The target is dual specificity protein phosphatase 1 from flowering plants (Mesangiospermae), possibly a single domain of it.

Target sequence: MDKVEDSIKNQIAALWRVINVTRSFKEDNLPCQIEEGLFLGSFGAANNKDALKSKNITHILTVANSLAPAHRDDFIYKVIGVADKEDTNLRQYFDECFSFIDQAKRQGGGVLVHCFVGRSRSVTIVVSYLMRKHGMSLSQALDHVKKRRPQAAPNLGFISQLQDFEKSLQGAST

Starting minibinder: MRERLREQAERLKARAAREHPDDPLKVLFVRTVASAIYLYYAAQPDSEELEQEAQAAFAALVEVVIDGQ

Computed backbone of the complex, before any changes:
């Protein structure tokens, strides 16, 4: 009884999570402006072609292994195919993500950095960019992002990688 | 639309089996839900909005179930 009931409860909870996150994109479908030319959001924002064009977004940086480019005729894509897990190595992708963001800005456009829900993977990339480009501490960069997208909450493994990155930037500045 | 969704559903079923060979309940759940997503959307006229909804549902299956807990 208890094991069968627990299995059923787990399946119901998984169904609710799938339904609820899918429905969330009807309301979470706008890019959040982090700075000029840099935007953060969910898959809902990535699908909102009109909103992206109205913000002069020309490039989409997808940080997920569940999503493929949907609008290749309209936007220039880069895809970092990773899961939102604490043992995922995002740090190895920072430099190529920074180059992609800088390229979009140099061309007079903007970039949407997104993952599935816009809470962890994409936030980590944007926070690392703010640290590298503006000399912000991890605390400052994360606060800056949270003020503009309150649901920002990188997983603990990504926080650890950002702490290590902060140390490397302090070393490089010497 | 129908053929892209069918291929995606089959890819997700294969992925779950490959990544979770020792979790048969998760694999069964993914096979069931991926088939349901496909059947629901394949029965409808093609539209960009419906395809985006289907893609969100498939991605949620990856994010919440295959890669999640």
């Amino acid at each position: 009884m208890d094991k069968v009931e627990d299995s059923i409860k787990n399946q119901i909870a998984a169904l609710w999570r799938v339904i609820n996150v899918t429905r969330s994109f009807k309301e979470d479908n706008l890019p959040c402006q982090i700075e000029e030319g840099l935007f953060l959001g969910s898959f809902g924002a990535a699908n909102n072609k009109d909103a992206l064009k109205s913000k002069n977004i020309t490039h989409i940086l997808t940080v997920a292994n569940s999503l493929a480019p949907a609008h290749r005729d309209d936007f220039i894509y880069k895809v970092i195919g990773v899961a939102d897990k604490e043992d995922t190595n995002l740090r190895q992708y920072f430099d190529e993500c920074f180059s992609f963001i800088d390229q979009a800005k140099r061309q007079g456009g903007g970039v949407l950095v997104h993952c599935f829900v816009g809470r962890s993977r994409s936030v980590t990339i944007v926070v690392s960019y703010l640290m590298r480009k503006h000399g912000m501490s991890l605390s400052q960069a994360l606060d800056h992002v949270k003020k503009r997208r309150p649901q920002a909450a990188p997983n603990l493994g990504f926080i650890s990688q950002l702490q290590d990155f902060e140390k490397s930037l302090q070393g490089a500045s010497t | 639309m129908r053929e892209r969704l069918r291929e995606q559903a089959e890819r997700l079923k294969a992925r779950a089996a490959r990544e979770h060979p020792d979790d048969p309940l998760k694999v069964l759940f993914v096979r069931t839900v991926a088939s349901a997503i496909y059947l629901y959307y394949a029965a409808q006229p093609d539209s960009e909005e419906l395809e985006q909804e289907a893609q969100a549902a498939f991605a949620a299956l990856v994010e919440v179930v295959i890669d999640g807990q």

All structures and effects described here come from computational prediction, and none has been confirmed by experiment.

Round 1 makes the replacements Q52N, A59E and V64E in helix 3 of the binder. In the starting design, which is the initial baseline, Q52 rests on target N47, A59 on target S66 and F116, and V64 on target R17 and V18. The modelled binder becomes far less sticky toward the target. No reliable complex emerges, possibly because charged glutamates are costly to bury where small nonpolar side chains sat.

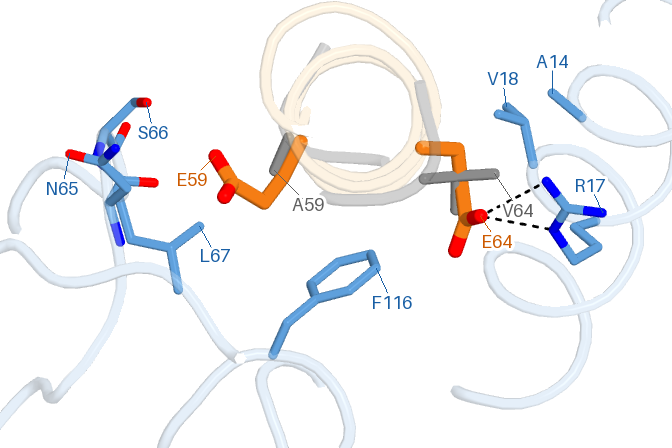
V64E and A59E near target R17, V18, S66 and F116, with old side chains in gray, new ones in orange and target residues in blue. The close-ups each come from a single predicted structure, whose polar contacts are dashed; the discussion ignores those that don't recur across predictions.

Round 2 combines Q55I and V62N. Binder Q55 grazes target F43, and V62 lies against target S66. The pair weakens the predicted interaction. I55 packs on F43 and N62 hydrogen-bonds to the backbone of target N65, but binder R15 loses its own bond to that backbone and binder E63 loses hold of S66. These losses may outweigh the gains.

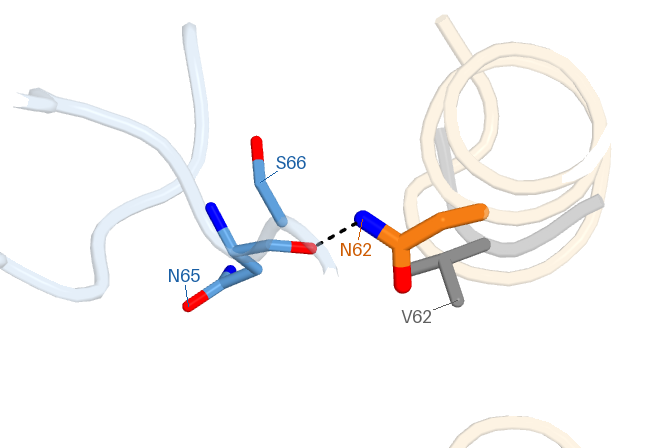
V62N beside target N65 and S66.

Round 3 tests V64F alone, at the binder position touching target R17 and V18. The model leaves the interface about as strong as before. F64 additionally reaches target V21 and F116, so the site appears to accommodate a ring without rewarding it. The baseline keeps valine.

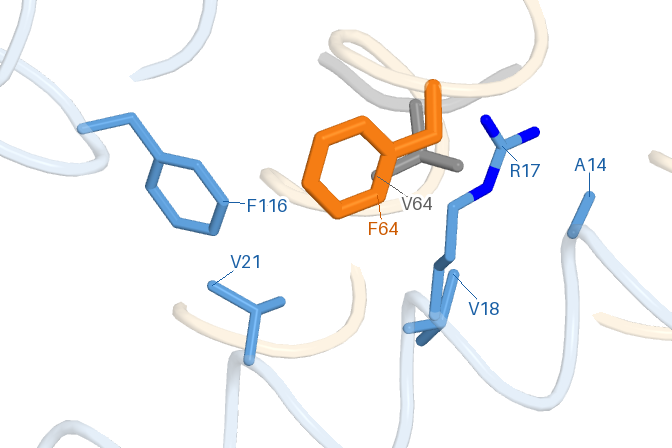
V64F among target R17, V18, V21 and F116.

Round 4 tests Q52N alone, shortening the binder side chain that rests on target N47. This binder is predicted to bind about as strongly as the baseline and is not kept. N52 still touches N47, and binder E48 gains a salt bridge to target K49. The loss in round 1 therefore probably comes from A59E, V64E or both.

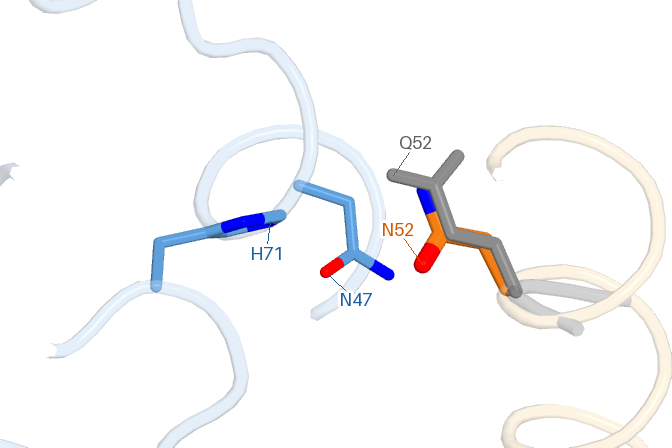
Q52N near target N47 and H71.

Round 5 combines Q52N, A59E and A60E. Binder Q52 touches target N47, A59 touches S66 and F116, and A60 touches V18 and F116. With these in place, predicted binding falls sharply. Again no dependable pose is found. Since Q52N is tolerated alone, the likely cause is added charge against the hydrophobic surface around F116.

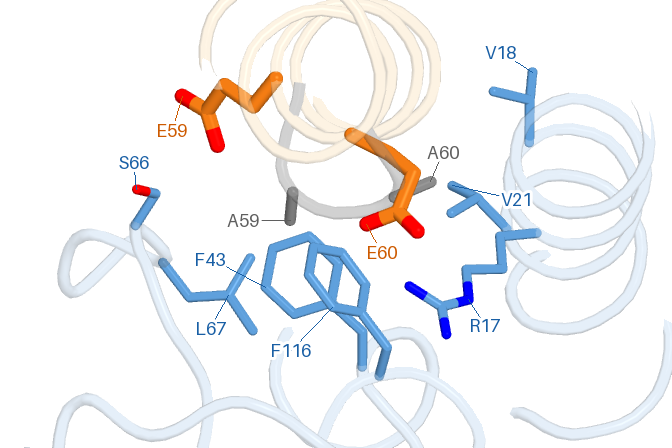
A60E and A59E near target V18, S66 and F116.

Round 6 introduces A59W, V64D and V65K. Binder A59 contacts target S66 and F116, V64 contacts R17 and V18, and V65 brushes A14 and V18. The replacements render the binder far less sticky in the prediction. The model cannot place it with confidence; the bulk of tryptophan and the new charges are both plausible causes.

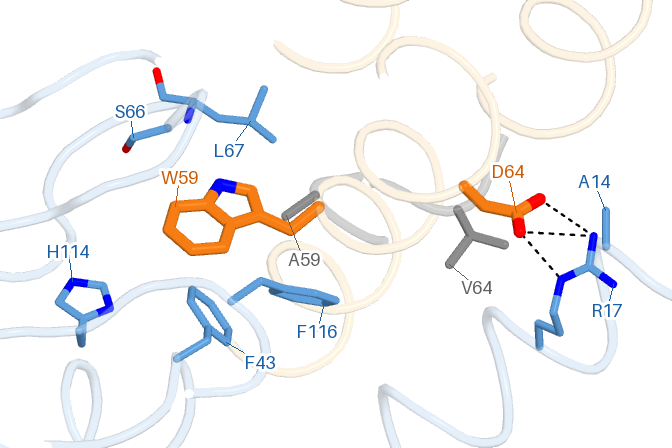
A59W and V64D near target R17, S66 and F116.

Round 7 tests V64I, again at the binder position facing target R17 and V18. It strengthens the predicted interaction and becomes the baseline. I64 retains those neighbors and adds target A14. A slightly larger aliphatic side chain probably fills the space along this target helix more closely.

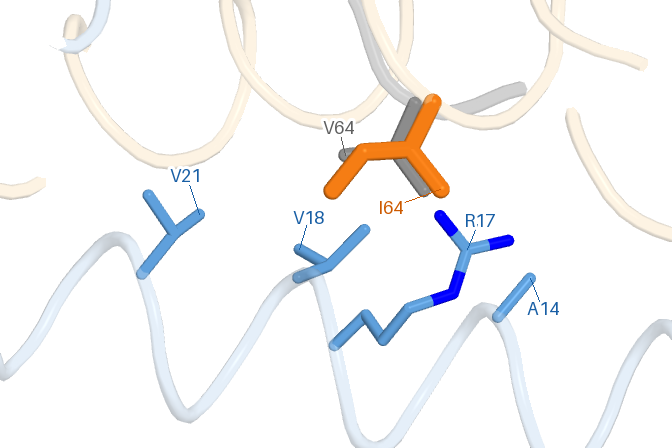
V64I among target A14, R17, V18 and V21.

Round 8 pairs F29L, in binder helix 2, with A57N. F29 packs on target Q11 and L15, while A57 lightly touches target V18 and T22. The model gives a weaker interface. L29 keeps only Q11, N57 merely grazes T22, and the salt bridge from binder E53 to target K26 disappears. Reduced nonpolar contact may be responsible, though neither replacement is isolated.

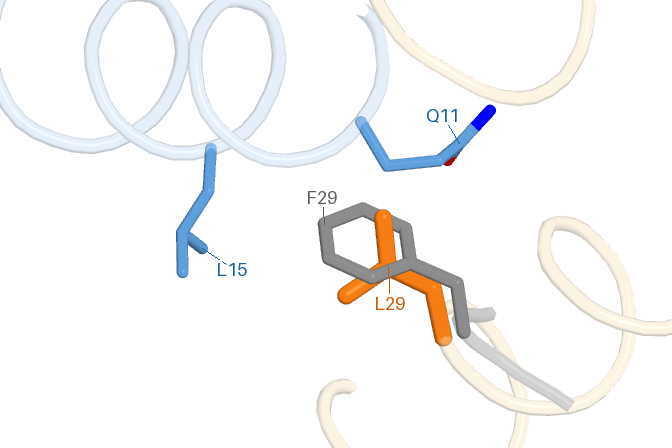
F29L beside target Q11 and L15.

Round 9 combines L25S and F29H. Binder L25 touches target V4 and hydrogen-bonds through its backbone to target Q11, while F29 sits on Q11 and L15. This binder is predicted to bind more strongly than the baseline, and both replacements carry forward. S25 makes no stable contact, but H29 lies against target N10, Q11 and A14. Binder L28 and T32 now pack on Q11, and T32 also hydrogen-bonds to it. A smaller, more polar ring may let helix 2 settle around this glutamine, offsetting some contacts lost along helix 3.

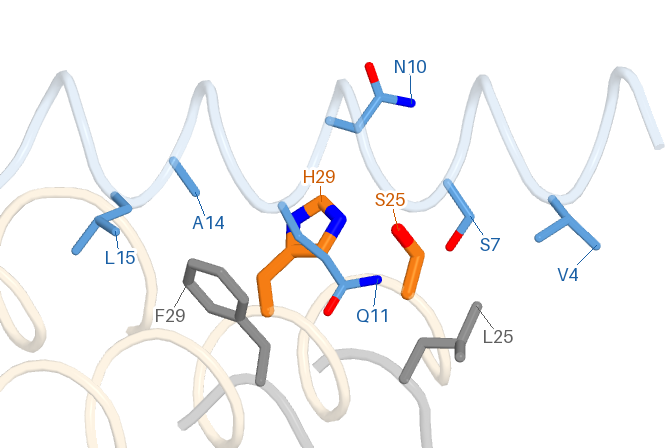
F29H and L25S near target V4, N10, Q11 and A14.

Round 10 makes A56L, A59I and I64L. Binder A56 touches target F25 and F43, A59 touches F116, and I64 touches R17 and V21. With these in place, predicted binding rises, and all three enter the baseline. L56 extends to target T22 and F116, and I59 stays on F116. L64 adds V18 and a backbone hydrogen bond to R17. Larger aliphatic groups plausibly cover this aromatic-rich surface better, although their individual contributions are unresolved.

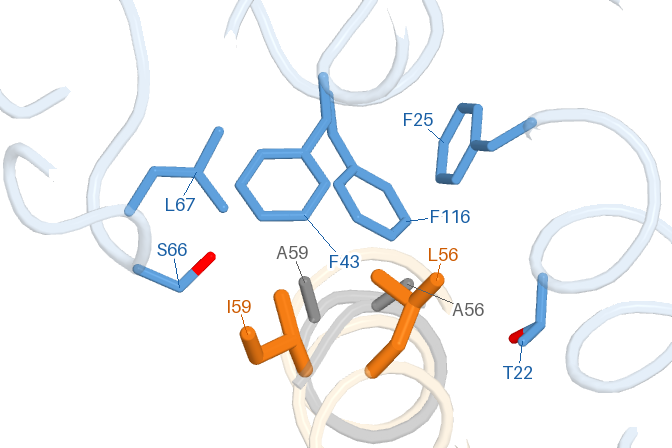
A56L and A59I near target T22, F25, F43 and F116.

Round 11 combines H29F, L56A and A57F. Binder H29 contacts target N10, Q11 and A14, L56 spans T22, F25, F43 and F116, and A57 skims V18 and T22. The computed result is a much less sticky binder. F57 packs on target V18, I19 and T22, but A56 retains only F43. F29 trades N10 for L15, and binder L28 and T32 release Q11. Losses on both helices probably outweigh what F57 adds.

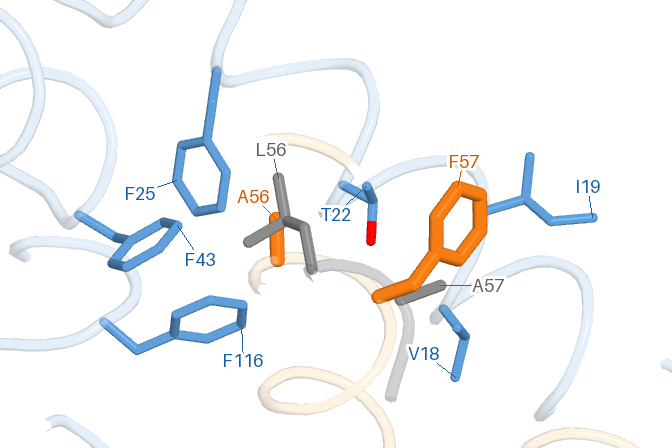
L56A and A57F near target V18, I19, T22, F25 and F43.

Round 12 tests L64Y. Binder L64 packs on target R17, V18 and V21, and its backbone bonds to R17. The replacement greatly weakens the predicted interaction. Y64 loses V18 and the backbone bond, and helix 2 loses contacts with target Q11 and A14. Phenylalanine was tolerated here in round 3, so the hydroxyl, or a tighter fit in the present baseline, may be displacing the binder.

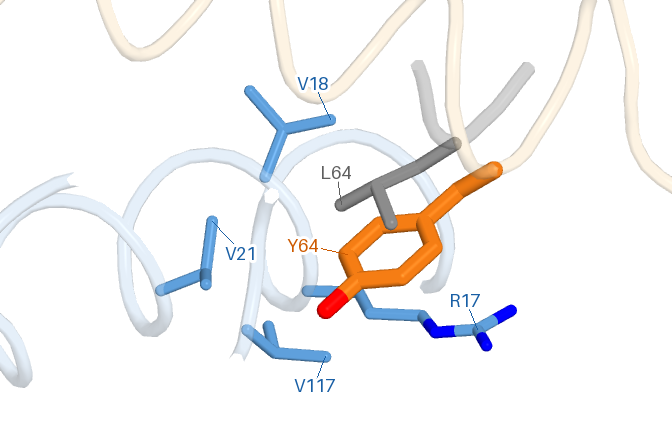
L64Y among target R17, V18, V21 and V117.

Round 13 pairs A36S with E63L. Binder A36 touches target L15, while E63 hydrogen-bonds to target S66, packs on S66 and F116, and forms a salt bridge with target R121. The modelled interface is far weaker. S36 still touches L15, but L63 keeps only F116, and binder L56 slips off T22 and F116. Leucine cannot supply the polar bonds of glutamate, which is the likelier explanation, though A36S may contribute.

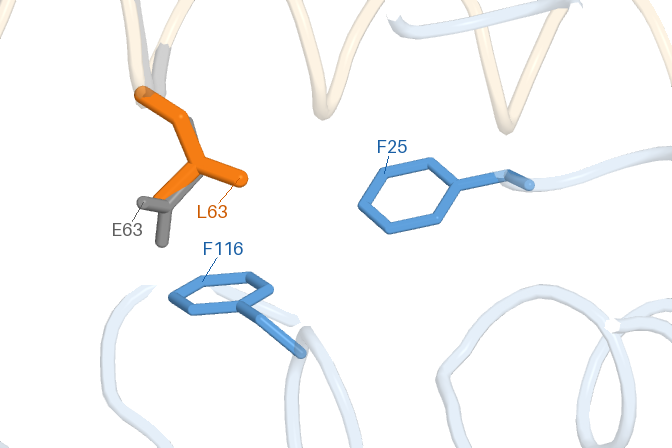
E63L near target F25 and F116, with the old binder laid onto the new pose.

Round 14 tests Q52L at a binder position that no longer holds a stable target contact. This binder is expected to bind more weakly than the baseline. L52 makes no lasting contact either, so the contacts do not explain the decline.

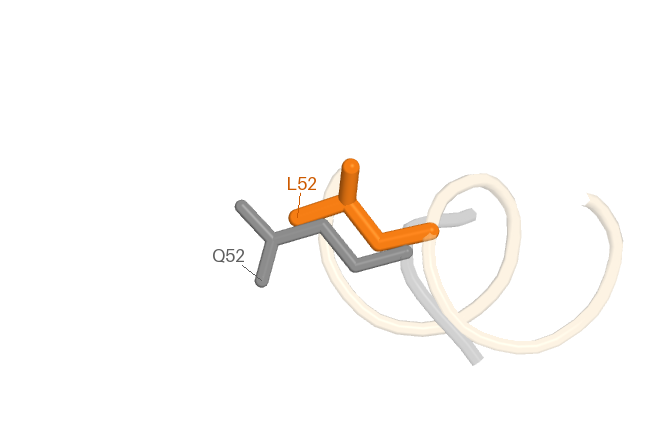
Q52L, with no target residue close enough to be drawn.

Round 15 combines H29F and V62E. Binder H29 lies on target N10, Q11 and A14, and V62 only grazes target S66. With both in place, predicted binding falls steeply. E62 gains a hydrogen bond to S66, but F29 shifts from N10 toward L15, and binder L28 and T32 again lose Q11. The recurrence of this pattern from round 11 points toward position 29.

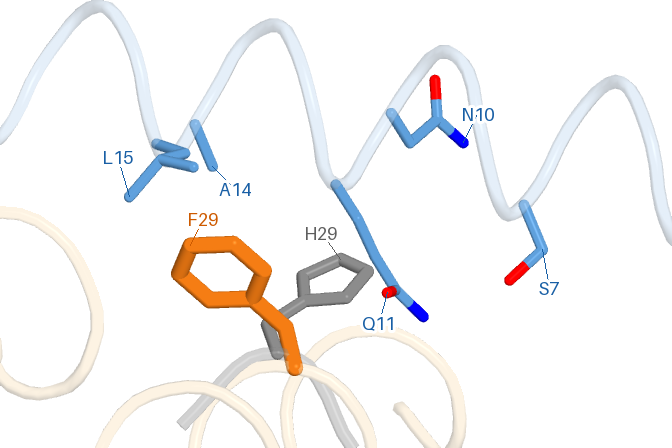
H29F near target N10, Q11, A14 and L15.

Round 16 tests H29F alone, removing the binder histidine that contacts target N10, Q11 and A14. It leaves the binder far less sticky in the model. F29 packs on Q11, A14 and L15, and the same L28 and T32 contacts vanish. Histidine thus appears to support its neighbors' hold on Q11. This replacement could by itself account for the losses in rounds 11 and 15, leaving its companions there unjudged.

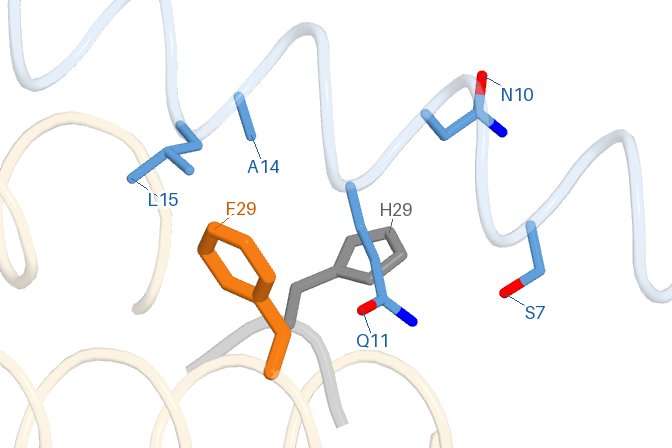
H29F alone, near target N10, Q11, A14 and L15.

The best design is the baseline set in round 10, carrying L25S, F29H, A56L, A59I and V64L relative to the start. Its interface is confidently modelled, and its predicted binding is far better than that of the starting design.

Final sequence: MRERLREQAERLKARAAREHPDDPSKVLHVRTVASAIYLYYAAQPDSEELEQEAQLAFIALVELVIDGQ

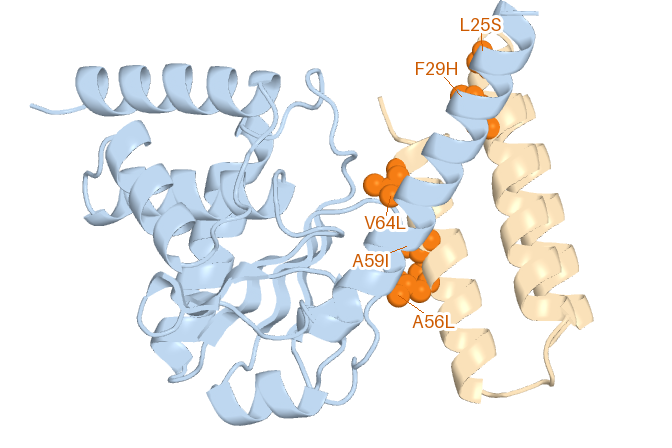
The final complex, with the target in pale blue, the binder in pale orange and side chains that differ from the start as orange spheres.

The predictions favor a binder that covers the target's nonpolar surface and keeps specific polar contacts beside it. On binder helix 2, they favor histidine over phenylalanine at 29, with L28 and T32 engaging target Q11, and small nonpolar V33 and A36 against target L15. On helix 3, they favor leucine at 56 and isoleucine at 59 against the surface formed by target T22, F25, F43 and F116, with A60 beside V18 and F116. Position 64 suits isoleucine or leucine against target R17, V18 and V21, while glutamate at 63 pairs with target S66 and R121.

The predictions disfavor tyrosine at 64 and leucine at 52. Designs that put charge at 59, 60 or 64, put tryptophan at 59, or remove E63 also fare poorly, although those changes appear only in combination. Added contacts do not reliably help, particularly when the hold on target Q11 or S66 is lost in exchange.